# Tuning a nanobody against a Vibrio AAA+ ATPase domain protein

The target was an AAA+ ATPase domain-containing protein from Vibrio. Its site spanned helical, strand and loop residues, mixing exposed aromatics with acidic side chains.

Target sequence: MIILNAIAFDSSHIHWDRFSKPTETKQIEFEFKPGVNVVIGHNGAGKSTLLKSVREYLFGKSKPNGIRISSTKSDDKEMVYFFMSEDNIPSLNLNQITPFDQNFMHKTVYWMDRKEMSSGMNTNAMLKEAEKLSKEASLVFFDEPEQALDAKAMIQLQKMIKKIAKHSQVVLVTHHPALILMKGVNIIEINKEQPYLDDVKTLVSGLM

Starting nanobody: EVQLVESGGGLVQAGGSLRLSCVASGINLRLFIMAWYRQPPGNERDWVATIIGRRTKYADSVKGRFTVSRDNAKNTLYLQMNSLEPEDTATYYCWDNPYNIWGQGTLVTVSS

All structures and outcomes here were computed from models of the interface, not measured. Nanobody numbering is sequential along the chain, and swaps always refer to the nanobody.

The starting CDR1 and CDR3 converged on target F59, while CDR2 lay by target M79, F100 and E136. Framework residues met the target loop from P90 to P99. Each mutant was built on, and compared with, the best design so far, the incumbent.

## 1. K57R+N97T

K57 in CDR2 rested on target P99. N97 in CDR3 lay against target Y81 and F82, hydrogen-bonding to the latter's backbone. Predicted affinity was lower. R57 gained a salt bridge to target E129 but sat near the like-charged target K132, and T97 only grazed F82. Losing the asparagine's hydrogen bond and packing may have outweighed the new ion pair.

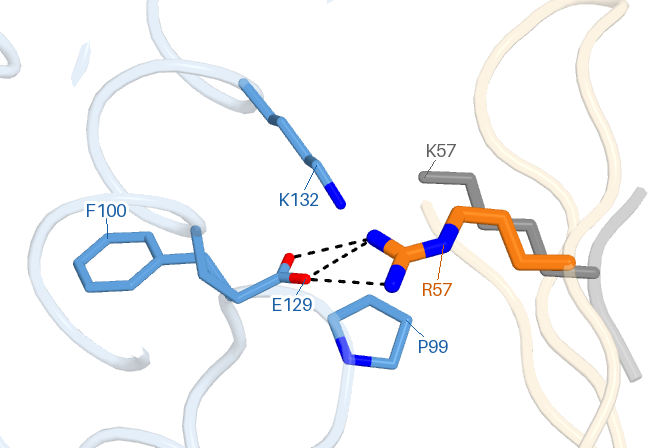
K57R by target P99, E129 and K132, with the old side chain gray, the new one orange and target residues blue. Dashes in these pictures mark polar contacts in a single prediction; a bond that most other predictions lack is treated as absent in the text.

## 2. G53D+N100R

G53 in CDR2 skimmed target M79, and N100 in CDR3 contacted target Q102. The mutant scored far below the incumbent. It had no reliable docking, so the cause was unclear, though both swaps added bulk and charge.

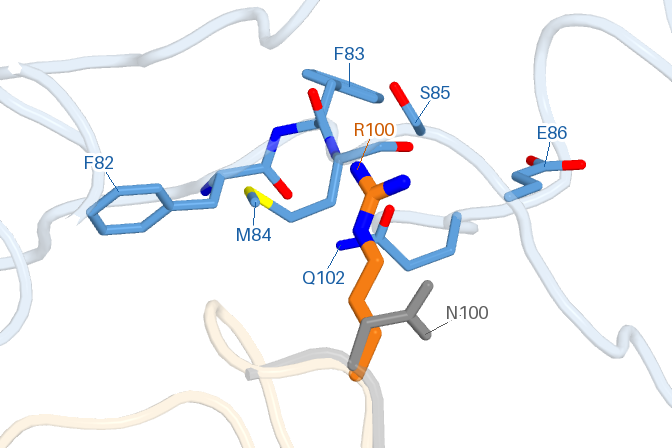
N100R, overlaid on the earlier pose, near target F82, E86 and Q102.

## 3. F32L+P98L

F32 in CDR1 and P98 in CDR3 both leaned on target F59. The proline also met target F82 and R55, with a backbone hydrogen bond to the latter. Computed binding fell sharply, and the model could not settle on a complex. A leucine at 98 may have been too bulky between those aromatics.

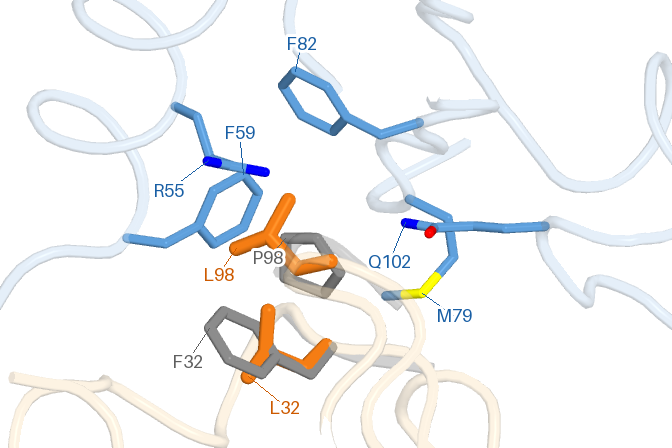
P98L and F32L near target R55, F59 and F82.

## 4. N28Y+F32E+T50F+Y99Q

N28 hydrogen-bonded to the backbone of target F59 and G60, F32 touched F59, and T50 brushed target P99. Y99 lay along target R55 and hydrogen-bonded to target E56. Predicted affinity was much lower, with no dependable pose. Glutamate is a poor partner for a phenyl ring, but any of the swaps could have contributed.

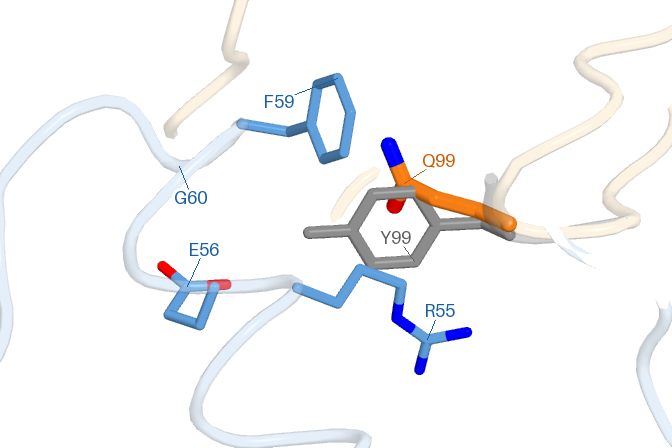
Y99Q, overlaid on the earlier pose, near target R55, E56 and F59.

## 5. G26S+I33M+G53L+K57N

G26 grazed target G60 and K61, and G53 grazed target M79. I33 sat against target Y81 and F100, and K57 against target P99. This mutant scored far below the incumbent and could not be placed reliably. Both replacements of G53 had now fared badly, hinting at limited room or a need for flexibility, though neither was made alone.

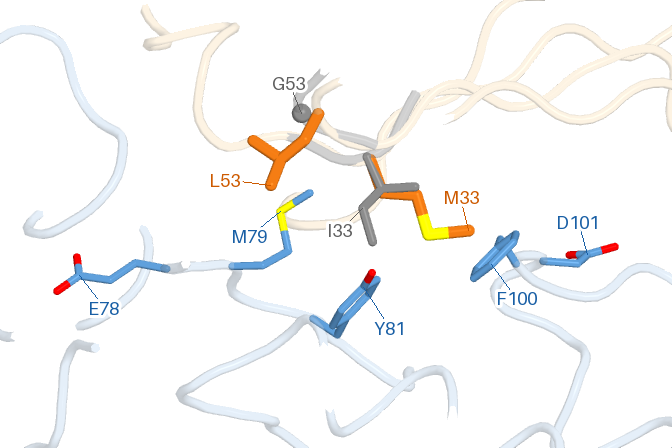
I33M and G53L near target M79, Y81 and F100.

## 6. F32V+T56I+P98A

F32 and P98 shared target F59, while T56 in CDR2 made no lasting contact. Computed binding went up, making this the incumbent. V32 and A98 both still touched F59, and nanobody I27 joined them. A98 kept the backbone hydrogen bond to target R55, and I56 stayed clear of the target. Smaller side chains may have let both loops settle around F59.

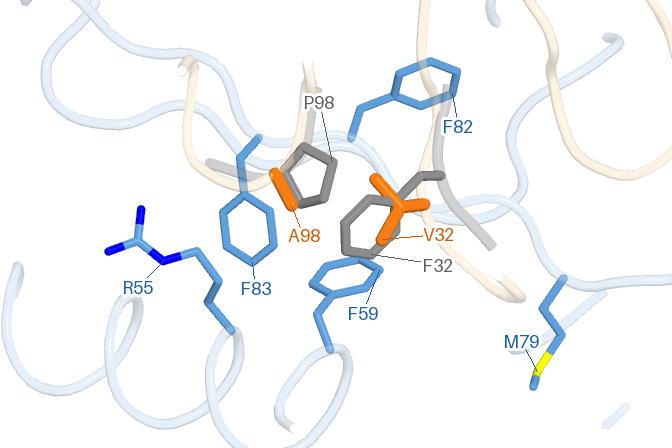
P98A and F32V near target R55, F59 and F82.

## 7. R30G+N97G

R30 in CDR1 had no regular partner. N97 now lay against target F82 and hydrogen-bonded to target F83 and Q102. The mutant scored below the incumbent. G30 stayed out of contact, and G97 kept only its backbone bond to Q102. As with threonine, the asparagine's grip on this stretch was lost, the likelier cause.

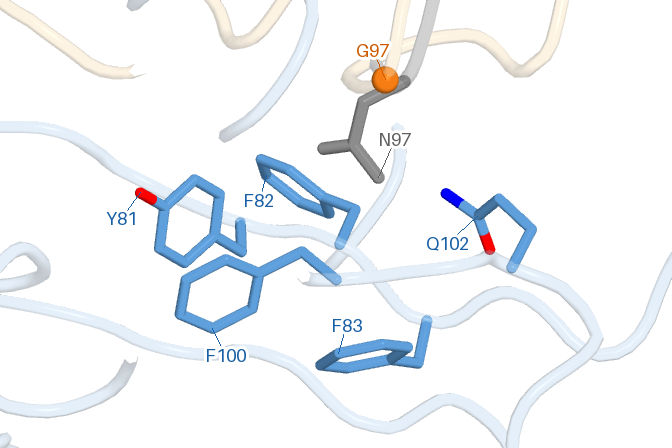
N97G near target Y81, F82, F83 and Q102.

## 8. V32L+K57E+A98Y+Y99R

V32 and A98 flanked target F59, K57 touched target P99, and Y99 engaged target R55 and E56. Predicted affinity dropped steeply, and no convincing complex emerged. Crowding around F59 was plausible, as was repulsion between the new arginine and target R55.

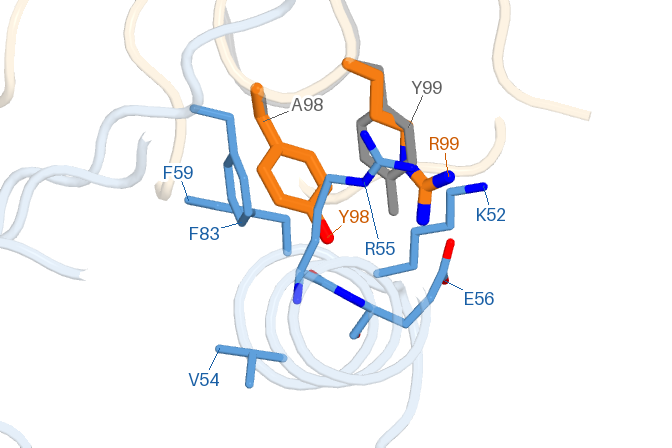
A98Y and Y99R, overlaid on the earlier pose, near target R55, E56 and F59.

## 9. G26M+L31I

In CDR1, G26 skimmed target G60 and K61, and L31 rested on target F59. Computed binding was essentially unchanged, and the incumbent stayed. I31 kept the F59 contact, while M26 made only glancing ones. Exchanging similar aliphatic side chains at 31 apparently mattered little.

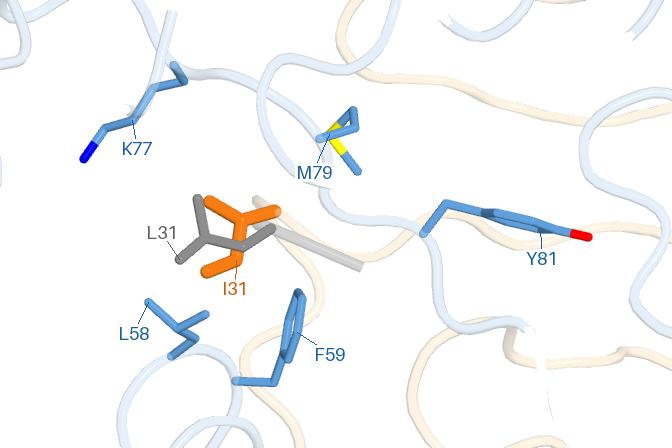
L31I near target L58, F59 and M79.

## 10. V32W+I52Y+N97I

V32 touched target F59, I52 in CDR2 met target V80 and F100, and N97 bonded to the backbone of target F83. The mutant scored far below the incumbent, without a trustworthy pose. Tryptophan may have overfilled the space by F59, and isoleucine could not supply the asparagine's side-chain hydrogen bond.

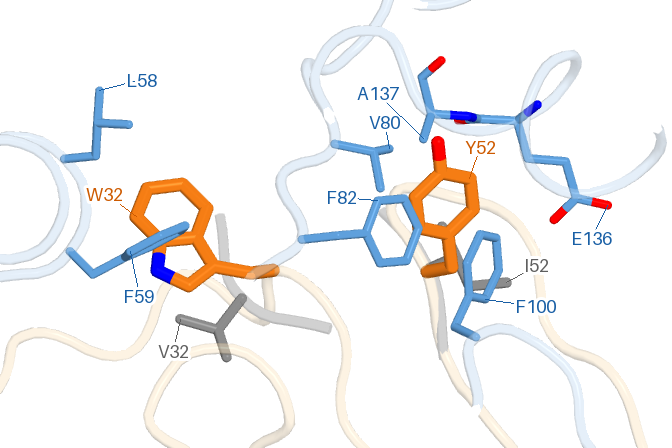
I52Y and V32W, overlaid on the earlier pose, near target F59, V80 and F100.

## 11. L31K+I52V

L31 lay on target F59, and I52 on target V80 and F100. Predicted affinity was higher, and both swaps were carried forward. K31 still touched F59, presumably through its aliphatic stem, while V52 met target M79 and F100. Nanobody I27 lost its hold on F59. These modest shifts did not clearly explain the gain.

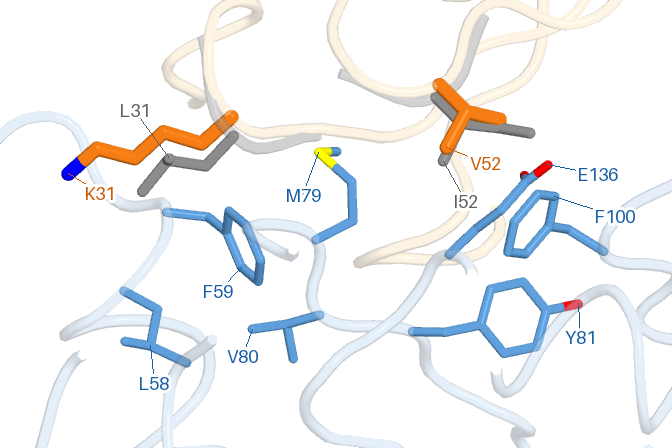
L31K and I52V near target F59, M79, V80 and F100.

## 12. G26N+L29I+I33V+V52F

G26 brushed target G60 and K61, and L29 had no stable contact. I33 and V52 shared target M79 and F100, with I33 also on target Y81. Computed binding rose, giving a new incumbent.

F52 kept M79 and F100 and reached target E136, while V33 withdrew from F100. N26 and I29 made little or no contact. Nanobody N100 gained contact with target E86, although nanobody K57 lost a salt bridge to E136. The smaller residue at 33 may have made room for the ring at 52.

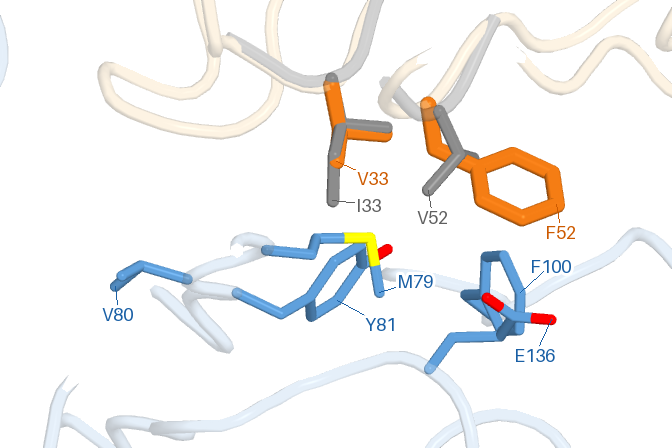
I33V and V52F near target M79, Y81, F100 and E136.

## 13. V33I+A98F

V33 sat on target M79 and Y81, and A98 nestled among target R55, F59 and F82. Predicted affinity was far lower, and the docking became uncertain. Isoleucine at 33 had been tolerated earlier, albeit without F52, so the bulky ring at 98 was the stronger suspect.

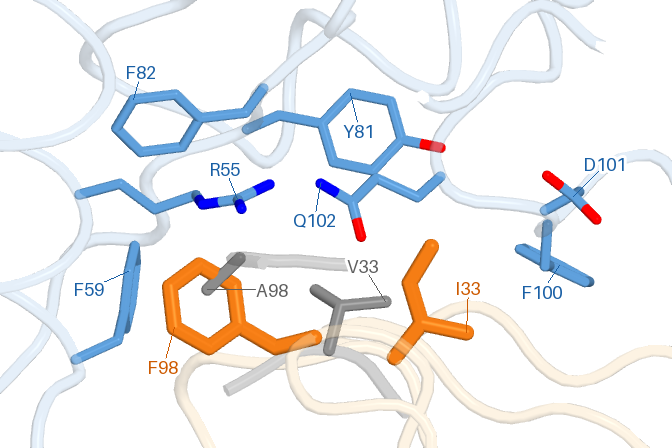
A98F and V33I near target R55, F59, Y81 and F82.

## 14. I27W+K31H+N97W

I27 grazed target F59, K31 by now formed a salt bridge with target E78, and N97 held target Y81 and F82. The mutant scored far below the incumbent, with no credible placement. A mostly neutral histidine would weaken the ion pair, and tryptophan probably could not replace the compact, polar N97.

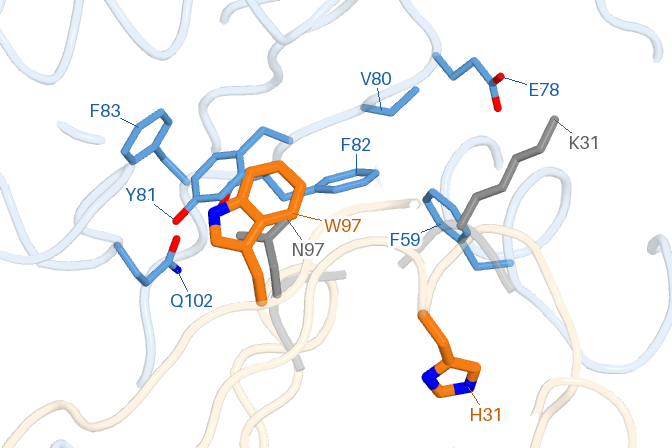
N97W and K31H, overlaid on the earlier pose, near target E78, Y81 and F82.

## 15. I27L+N28S+T50S

I27 lightly touched target F59, N28 bonded to it backbone to backbone, and T50 skimmed target P99. Computed binding went down sharply. Yet S28 kept that bond, L27 still grazed F59, and S50 and nanobody V33 gained contact with target F100. Framework E44 lost target S91, but the contacts did not account for so large a fall.

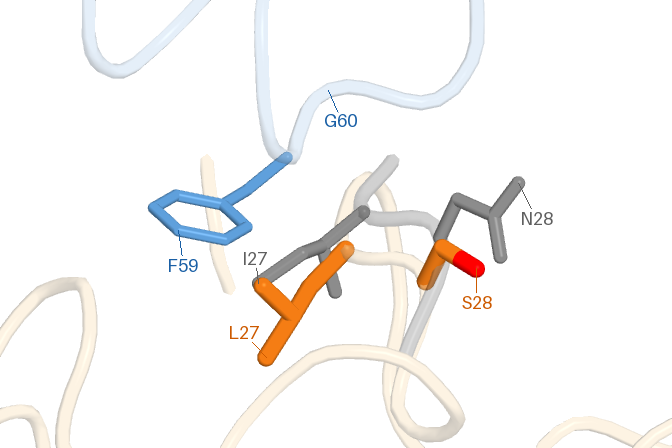
N28S and I27L near target F59 and G60.

## 16. V32L+V33F+A98F

V32 and A98 bordered target F59, and V33 lay on target M79 and Y81. Predicted affinity was much lower, and no pose could be trusted. All three side chains grew, probably crowding the target's aromatic patch.

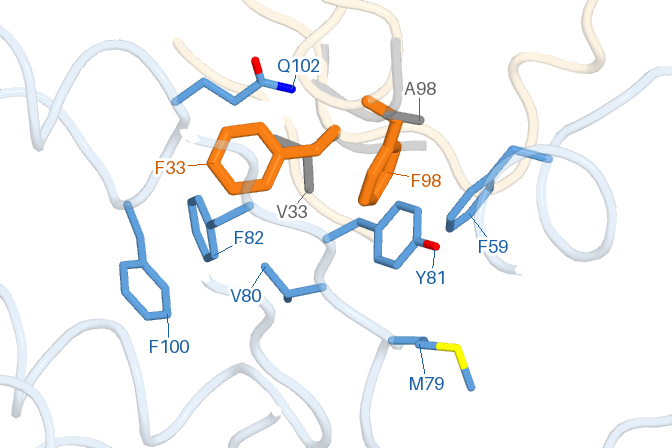
A98F and V33F near target F59, M79, Y81 and F82.

## 17. R55S+Y99F+N100L

Nanobody R55 formed a salt bridge with target E136, while Y99 and N100 hydrogen-bonded to target E56 and E86, respectively. The mutant scored far below the incumbent. S55 hardly reached E136, and F99 and L100 kept touching their glutamates without those hydrogen bonds. CDR3 gained contacts with target N88 and P90, but framework E44 left target S91, L92 and N93. Removing the polar partners of these acids likely cost more than the new contacts returned.

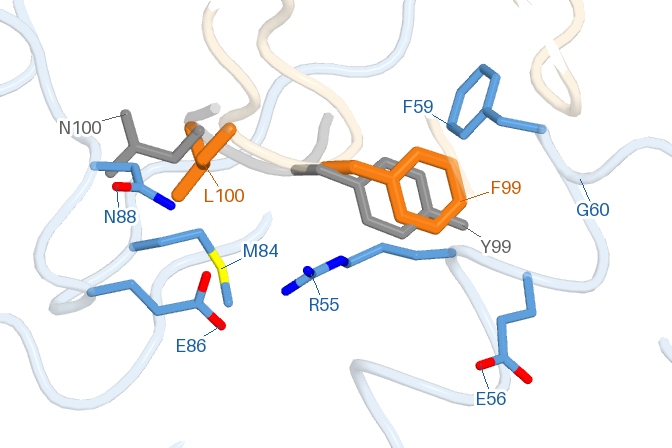
N100L and Y99F near target R55, E56, M84 and E86.

## What the target wants

The best design was mutant 12, which scored far above the start with a confidently modelled interface. It carried G26N+L29I+L31K+F32V+I33V+I52F+T56I+P98A.

Final nanobody: EVQLVESGGGLVQAGGSLRLSCVASNINIRKVVMAWYRQPPGNERDWVATIFGRRIKYADSVKGRFTVSRDNAKNTLYLQMNSLEPEDTATYYCWDNAYNIWGQGTLVTVSS

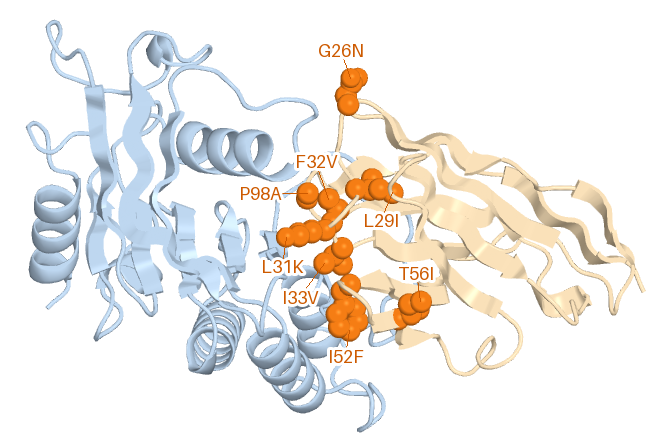
The final complex, target pale blue and nanobody pale orange, with side chains changed from the start as orange spheres.

Since every mutant combined swaps, single-position preferences remain inferences. The predictions favor small nonpolar side chains against target F59, M79, Y81 and F82: valine at nanobody positions 32 and 33, and alanine at 98. Phenylalanine at 52 suits the neighboring surface of target M79 and F100.

Around that core, they favor polar partners for the target's acids: nanobody K31 for E78, nanobody R55 for E136, Y99 for E56 and N100 for E86. Nanobody N97 and N28 bond to the target backbone at F82 and F59. Framework Y37, E44 to W47 and W102 hold the target's P90 to P99 loop, and were never varied.

The predictions disfavor leucine or aromatics at nanobody position 98, replacing N97 or G53, and stripping the polar groups that face the target's glutamates.